# Shaping a nanobody against a Fusibacter glutaredoxin

A histidine, lying with a proline between two cysteines, is the most distinctive residue at this site. The target is a Fusibacter member of the glutaredoxins and related proteins, and the binder is a nanobody.

Target sequence: MKEIVMFTSNTCPHCRSAKAYLDEKGYKYIEKNVQLDQFARQEMMSRKMMGVPAFIIGNESVVGLDRFKLEALIDYTVEVCPHCNHRTRVPKGKGKVKVICKKCTNDFVVQTRNM

Starting nanobody: QVQLVESGGGLVQAGGSLRLSCAVSGRSFSRYNMGWFRQAPGKEREFVAGIDGSGRRTYVADSAKGRFTISRDNAKNSVYLQMDSLKPEDTALYYCAAVEKMPYATFIFPEMYAYWGQGTQVTVSS

In silico complex, binder last:
């Protein structure tokens, strides 16, 4: 499953919205604050990412909180275990899969979303 | 192309106020996010404040939060920076800058801006 990297700054109101969106969806991400980390700023500039928030998902980049483009690039869904409410990441494009919950060890079936 | 001309700089005592103006040439002013930057001698140019094309969203650097207010008047093709409670540390050359707006993006580094004014000097005496 692809890693999500998010570039943020403290002065960016859309960055707060981006964090809230990713957290609500249960997407795991690495935050790089470009005001606190000069290497993160250099990485943004070298990739010509000309605004915050900015995202790297696999080898693709997104500038701004474009939820439609982000959802298209994220290669998993976050499913809730019906037995214990634990959040589980499930790959897209695998048809019907049986998922074993890591917390309660019960299983459940997920119809995976298309890519 | 877009041309930017700053005005309103000058000498002011600490604790005082100053209002900078930036006149922007051309049509489609509302398509641009605008920013104010400053550069003190021996330092890198730093972000001060920014405003989106609609004027609805503003963002201000931590060093200026609560003291500086950015605004725009799209009918007059102008951007303003109201600076209150000025400190000697605010002494710098202040630049107005423009970049084409992008949905849900904020522009906080000089490299992100395409058009620049010549700057107006602000000097705050202790």
């Amino acid at each position: 499953m692809k890693e999500i990297v998010m570039f943020t700054s403290n002065t960016c109101p859309h960055c707060r919205s981006a964090k809230a969106y990713l957290d609500e969806k249960g997407y795991k991400y690495i935050e790089k604050n470009v005001q606190l980390d000069q290497f993160a700023r250099q990485e943004m500039m070298s990739r010509k990412m000309m605004g915050v928030p900015a995202f790297i998902i696999g080898n693709e980049s997104v500038v701004g909180l474009d939820r439609f483009k982000l959802e298209a690039l994220i290669d998993y869904t976050v499913e809730v275990c019906p037995h214990c409410n634990h959040r589980t990441r499930v790959p897209k494009g695998k048809g019907k899969v049986k998922v074993i919950c890591k917390k309660c060890t019960n299983d459940f079936v997920v119809q995976t979303r298309n890519m | 192309q877009v041309q930017l001309v700053e005005s309103g700089g000058g000498l002011v005592q600490a604790g005082g106020s100053l209002r900078l103006s930036c006149a922007v040439s051309g049509r489609s002013f509302s398509r641009y996010n605008m920013g104010w930057f400053r550069q003190a001698p021996g330092k890198e140019r730093e972000f001060v404040a920014g405003i989106d094309g609609s004027g609805r969203r503003t963002y201000v650097a931590d060093s200026a939060k609560g003291r500086f207010t950015i605004s725009r008047d799209n009918a007059k093709n102008s951007v303003y920076l109201q600076m209150d409670s000025l400190k000697p540390e605010d002494t710098a050359l202040y630049y107005c800058a423009a970049v084409e707006k992008m949905p849900y993006a904020t522009f906080i580094f000089p490299e992100m801006y395409a058009y620049w004014g010549q700057g107006t000097q602000v000097t705050v005496s202790s």

All structures and changes in binding described here come from computation, not experiment. Each step makes a substitution in the incumbent, the best design so far. Residues are numbered sequentially along each chain, not by an antibody scheme.

## The CDR3 loop

Is Y104G a gain, a loss or neutral for binding? It is a predicted gain, and the variant becomes the incumbent. The starting nanobody cannot be placed reliably on the target, whereas G104 in CDR3 forms a backbone-to-backbone hydrogen bond with the target's L65. Removing the ring probably lets the main chains approach each other.

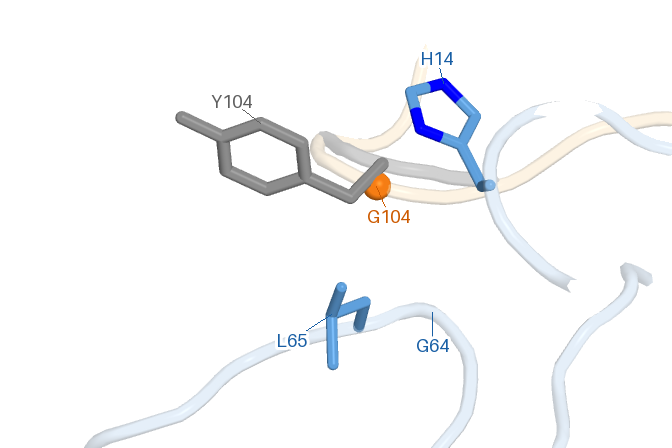
Y104G is shown near target residues H14, G64 and L65, with the old side chain gray, the new residue orange and the target blue. Each close-up shows one of several predicted models, with close polar atoms joined by dashes; a bond that most other predictions lack is treated as absent in the text.

Does F109W weaken the binder's hold on the target? Yes, the predicted hold is far weaker, so F109 stays. This CDR3 phenylalanine rests against the target's V34 and R41, and with tryptophan no dependable binding arrangement emerges. The larger ring may not fit there.

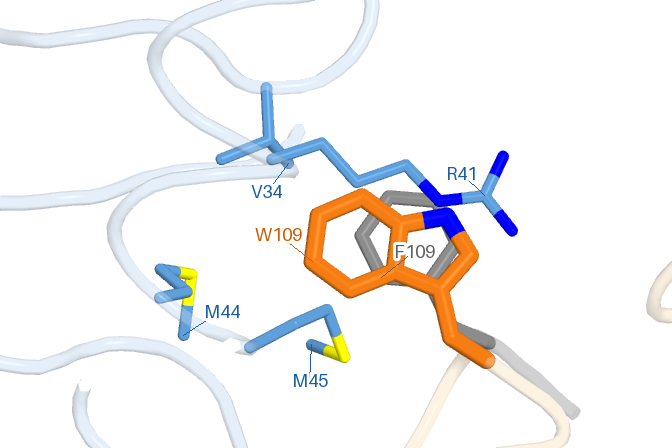
F109W is shown beside target residues V34, R41, M44 and M45.

Might the M112W variant be expected to bind more poorly? No, it should bind better, and W112 is carried forward. Methionine at this CDR3 position touches the target's M50 and G51, while tryptophan also reaches M44 and V52. The broad ring seems to cover this methionine-rich patch more fully, although the binder's I108 loses contact with target V52.

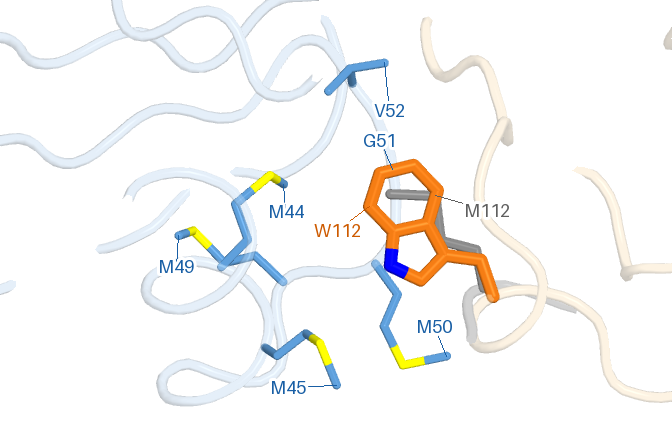
M112W is shown with target residues M44, M50, G51 and V52.

If the G104I variant were made, would it lose grip? Yes, its modelled grip loosens greatly, and G104 stays. The incumbent's backbone bond to target L65 gives way to a complex of uncertain geometry. Isoleucine, like the original tyrosine, probably takes up too much room.

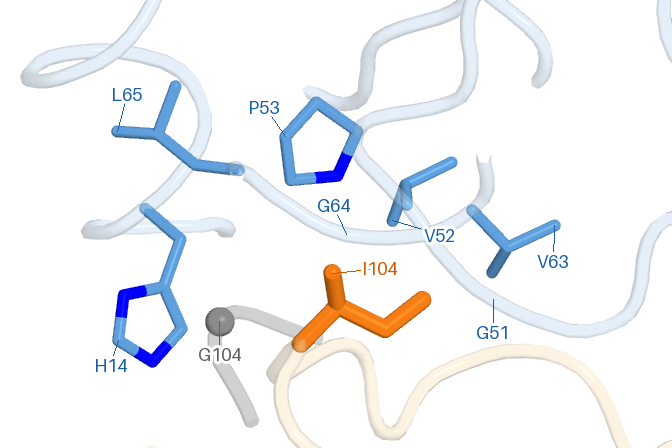
G104I is laid onto the earlier design's pose, near target residues V63, G64 and L65.

## Around the cysteine motif

Does T106E count as a gain, a loss or neutral? It is a large predicted gain, and E106 joins the incumbent. Threonine at this CDR3 position contacts the target's C12 and pairs its backbone with that of V52. Glutamate keeps those interactions, lies against target P13 and H14, and hydrogen-bonds to both the backbone and the side chain of H14.

These target residues begin a helix, where exposed backbone NH groups often welcome a carboxylate. That match plausibly explains the gain.

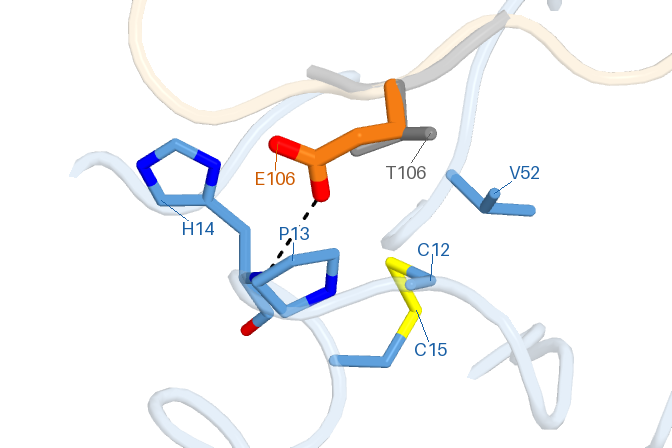
T106E is shown with target residues C12, P13, H14, C15 and V52.

Does A105S reduce how well the binder holds on? Yes, the computed hold is reduced, so A105 stays. This CDR3 alanine only grazes the target's H14, V52, P53 and G64. Serine makes similarly faint contact, with target V63 replacing P53. The contacts explain little, though a hydroxyl may be costly to enclose without a partner.

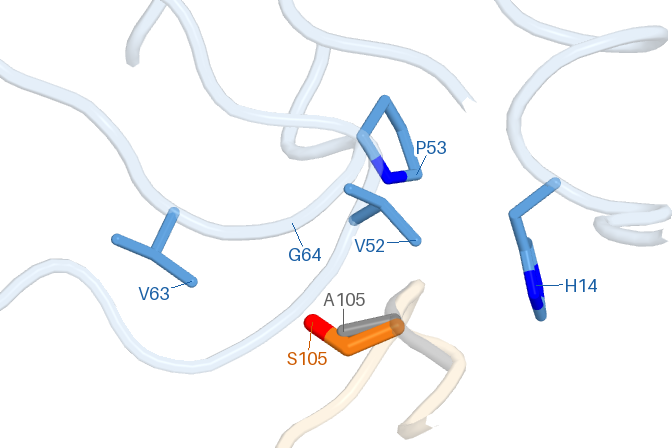
A105S is shown among target residues H14, V52, P53, V63 and G64.

## CDR2 and the far end of CDR3

Should the Y59V variant bind more poorly? Yes, much poorer binding is expected, and Y59 stays. This CDR2 tyrosine leans on the target's P13, whereas valine meets T11 instead. The binder's E106 also loses its hydrogen bond to the side chain of target H14, which suggests that the ring helps align the wider interface.

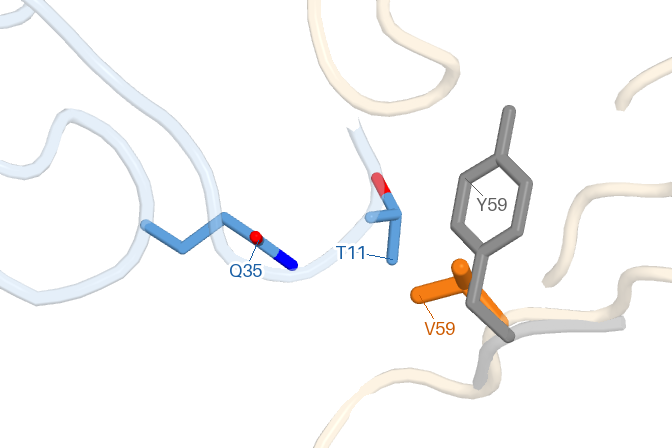
Y59V is shown near target residues T11 and Q35, with the old binder laid onto the new pose.

Would F109I cost the binder some grip? Yes, the predicted grip loosens, and the incumbent stands. Isoleucine still meets the target's V34 and R41. Elsewhere, binder I108 gains contact with target S9, while binder M102 parts from target V63. Since tryptophan also fares worse here, both the size and the flat shape of phenylalanine may matter.

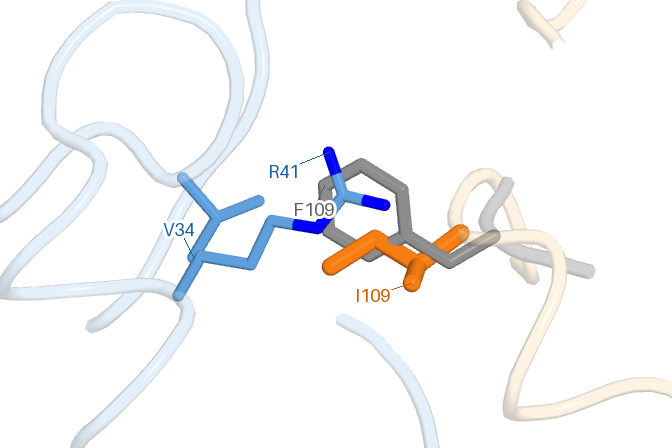
F109I is shown beside target residues V34 and R41.

Is R57Y a gain, a loss or neutral? It is predicted to be roughly neutral, so R57 is retained. Either residue at this CDR2 position lies against the target's H14, suggesting that the contact does not depend on a positive charge.

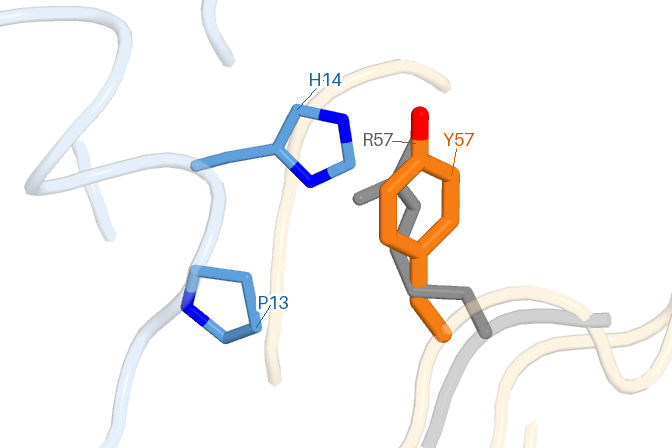
R57Y is shown beside target residues P13 and H14.

Does W112V lessen the hold on the target? Yes, the modelled hold falls sharply, and W112 stays. Tryptophan spans the target's M44, M50, G51 and V52, but valine reaches only M50. Binder F109 picks up target M44, while binder I108 loses target Q35. Valine appears too short to cover the patch.

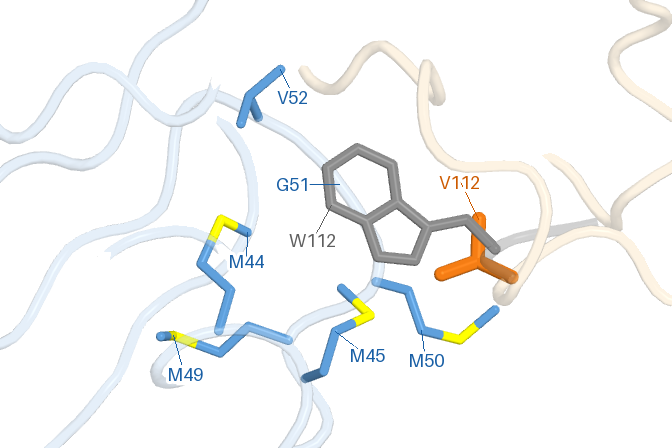
W112V is shown with target residues M44, M50, G51 and V52.

## The middle of the interface and its flanks

Might A105I be expected to weaken binding? Yes, far weaker binding is predicted, and the substitution is dropped. Where alanine only brushes the surface, isoleucine presses on the target's G51, V63 and G64. Binder F109 and W112 gain target M45, but binder M102, F107 and W112 lose target V63, G51 and V52, respectively. The added bulk seems to shift the rest of the loop.

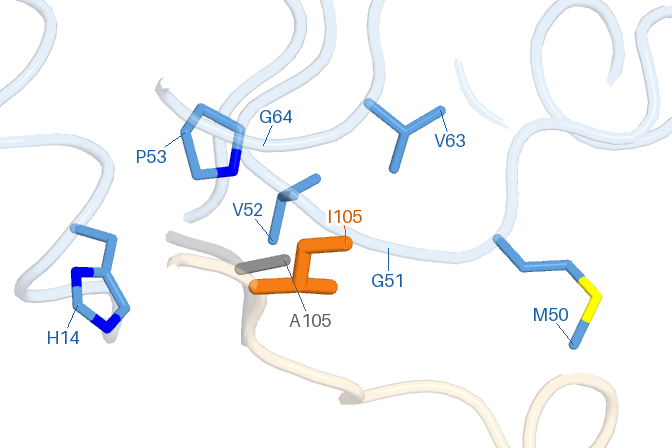
A105I is shown among target residues H14, G51, V52, V63 and G64.

If Y59Q were introduced, would the binder lose grip? Yes, a far looser grip is predicted, so Y59 stays. Tyrosine sits against the target's P13, while the glutamine variant has no trustworthy placement. Aromatic rings often stack well on proline, and neither glutamine nor valine offers such a face, which may explain both results.

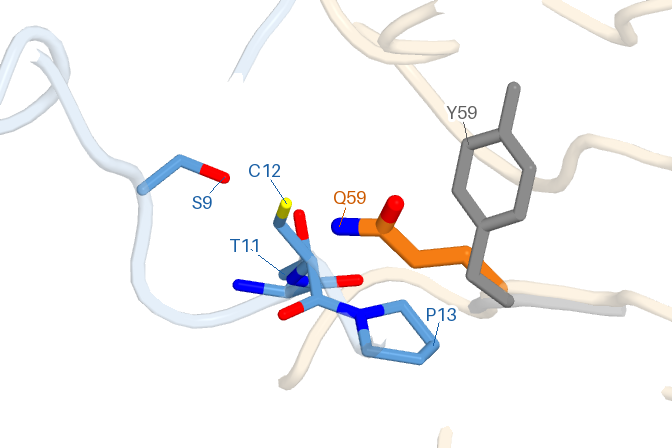
Y59Q is laid onto the earlier design's pose, near target residues S9, T11, C12 and P13.

Would A105D be a gain, a loss or neutral? It is a large computed loss, and the incumbent is unchanged. Aspartate turns alanine's light touch on target H14 and P53 into closer packing and hydrogen-bonds to the backbone of target L65. However, binder G104 loses its own bond to that residue, and binder Y59 and M102 leave target P13 and V63, respectively.

New contacts from binder M102 to target M50, and from binder F109 and W112 to target M45, apparently do not compensate. A new hydrogen bond has to be weighed against whatever it displaces.

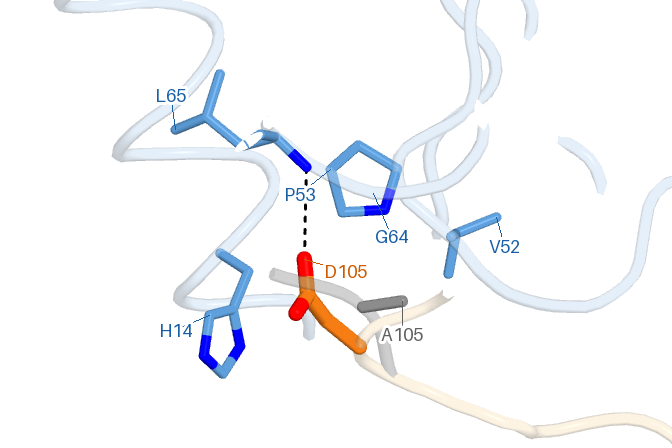
A105D is shown among target residues H14, V52, P53, G64 and L65.

Does A105G reduce the binder's hold? Yes, the predicted hold is greatly reduced, and A105 stays. Although alanine scarcely touches the target, the binder's position becomes uncertain without its methyl group. Contacts alone do not account for this, but a glycine next to the binder's G104 may leave the loop too flexible.

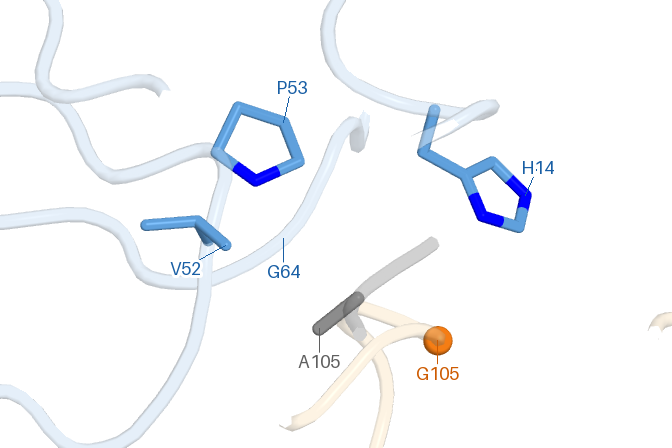
A105G is laid onto the earlier design's pose, near target residues H14, V52, P53 and G64.

Is the I108K variant likely to bind more poorly? Yes, far poorer binding is expected, so I108 stays. This CDR3 isoleucine rests on the target's Q35, and no convincing complex emerges with lysine. A long, charged side chain may be unsuitable here despite the polar neighbour.

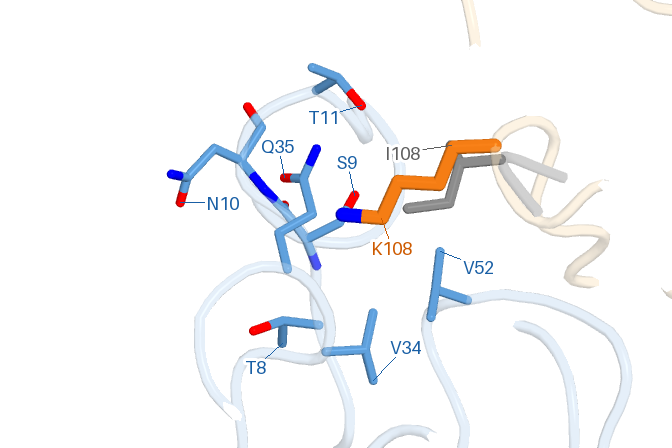
I108K is laid onto the earlier design's pose, near target residues S9, T11, V34 and Q35.

Would the E106L variant lose grip on the target? Yes, its computed grip loosens markedly, and E106 stays. Leucine preserves the packing against target C12, P13 and H14 and the backbone bond to V52, but it cannot make glutamate's hydrogen bonds to H14. Binder Y59 also loses target P13. Filling the space appears insufficient without the polar interactions.

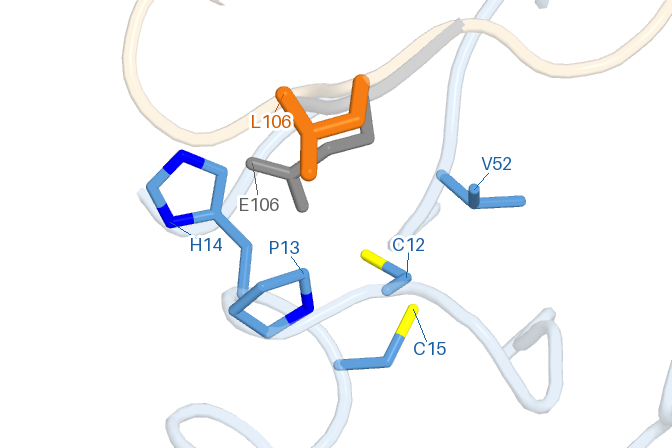
E106L is shown with target residues C12, P13, H14, C15 and V52.

Might E106W be expected to impair binding? Yes, predicted binding is much poorer, and the incumbent stands. Tryptophan retains the packing on target C12, P13 and H14 and the backbone bond to V52, but it hydrogen-bonds to the backbone of target T11 instead of to H14. Binder Y59 trades target P13 for N10 and T11, and binder I108 also meets target T11. The new bond seems a poor replacement for a carboxylate at the start of the helix.

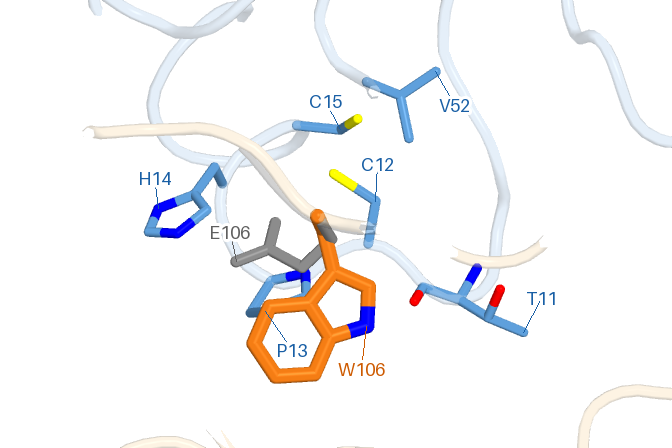
E106W is shown with target residues T11, C12, P13, H14 and V52.

## What this target wants from a binder

The best design overall is Y104G+T106E+M112W. It has a confidently modelled interface and is predicted to bind far better than the starting nanobody.

Final sequence: QVQLVESGGGLVQAGGSLRLSCAVSGRSFSRYNMGWFRQAPGKEREFVAGIDGSGRRTYVADSAKGRFTISRDNAKNSVYLQMDSLKPEDTALYYCAAVEKMPGAEFIFPEWYAYWGQGTQVTVSS

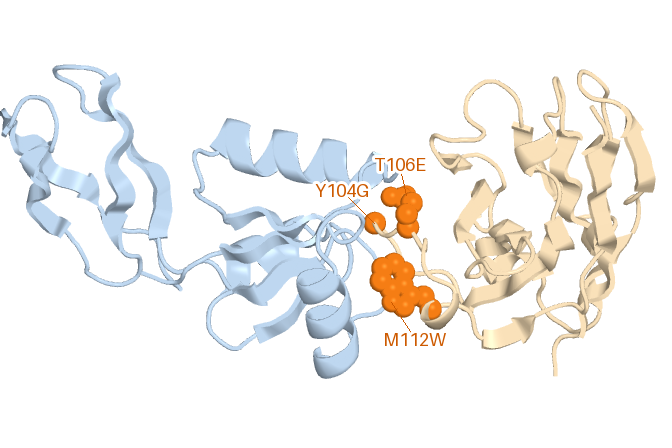
The whole final complex is shown with the target pale blue, the binder pale orange and the side chains that differ from the start as orange spheres.

The predictions favor a CDR3 whose backbone lies close to the target, with glycine at 104 bonding to target L65 and position 106 bonding to target V52. They favor glutamate at 106 to engage the target's H14, and a broad tryptophan at 112 to cover the patch around target M44 and M50. At binder position 105, alanine outperforms smaller, larger and more polar alternatives.

Around this core, the preferred binder residues are an aromatic Y59 on target P13, a nonpolar I108 on target Q35, and F109 against target V34 and R41. Binder position 57 accepts arginine or tyrosine. In the final model, binder M102 also contacts target V63, binder F107 rests on target M50 and G51, and binder E111 forms a salt bridge with target R41, though no step tests those positions.

The predictions argue against bulk at 104, replacing alanine at 105, losing the carboxylate at 106 and placing lysine at 108. They also disfavor removing the ring at 59, 109 or 112, or enlarging it at 109.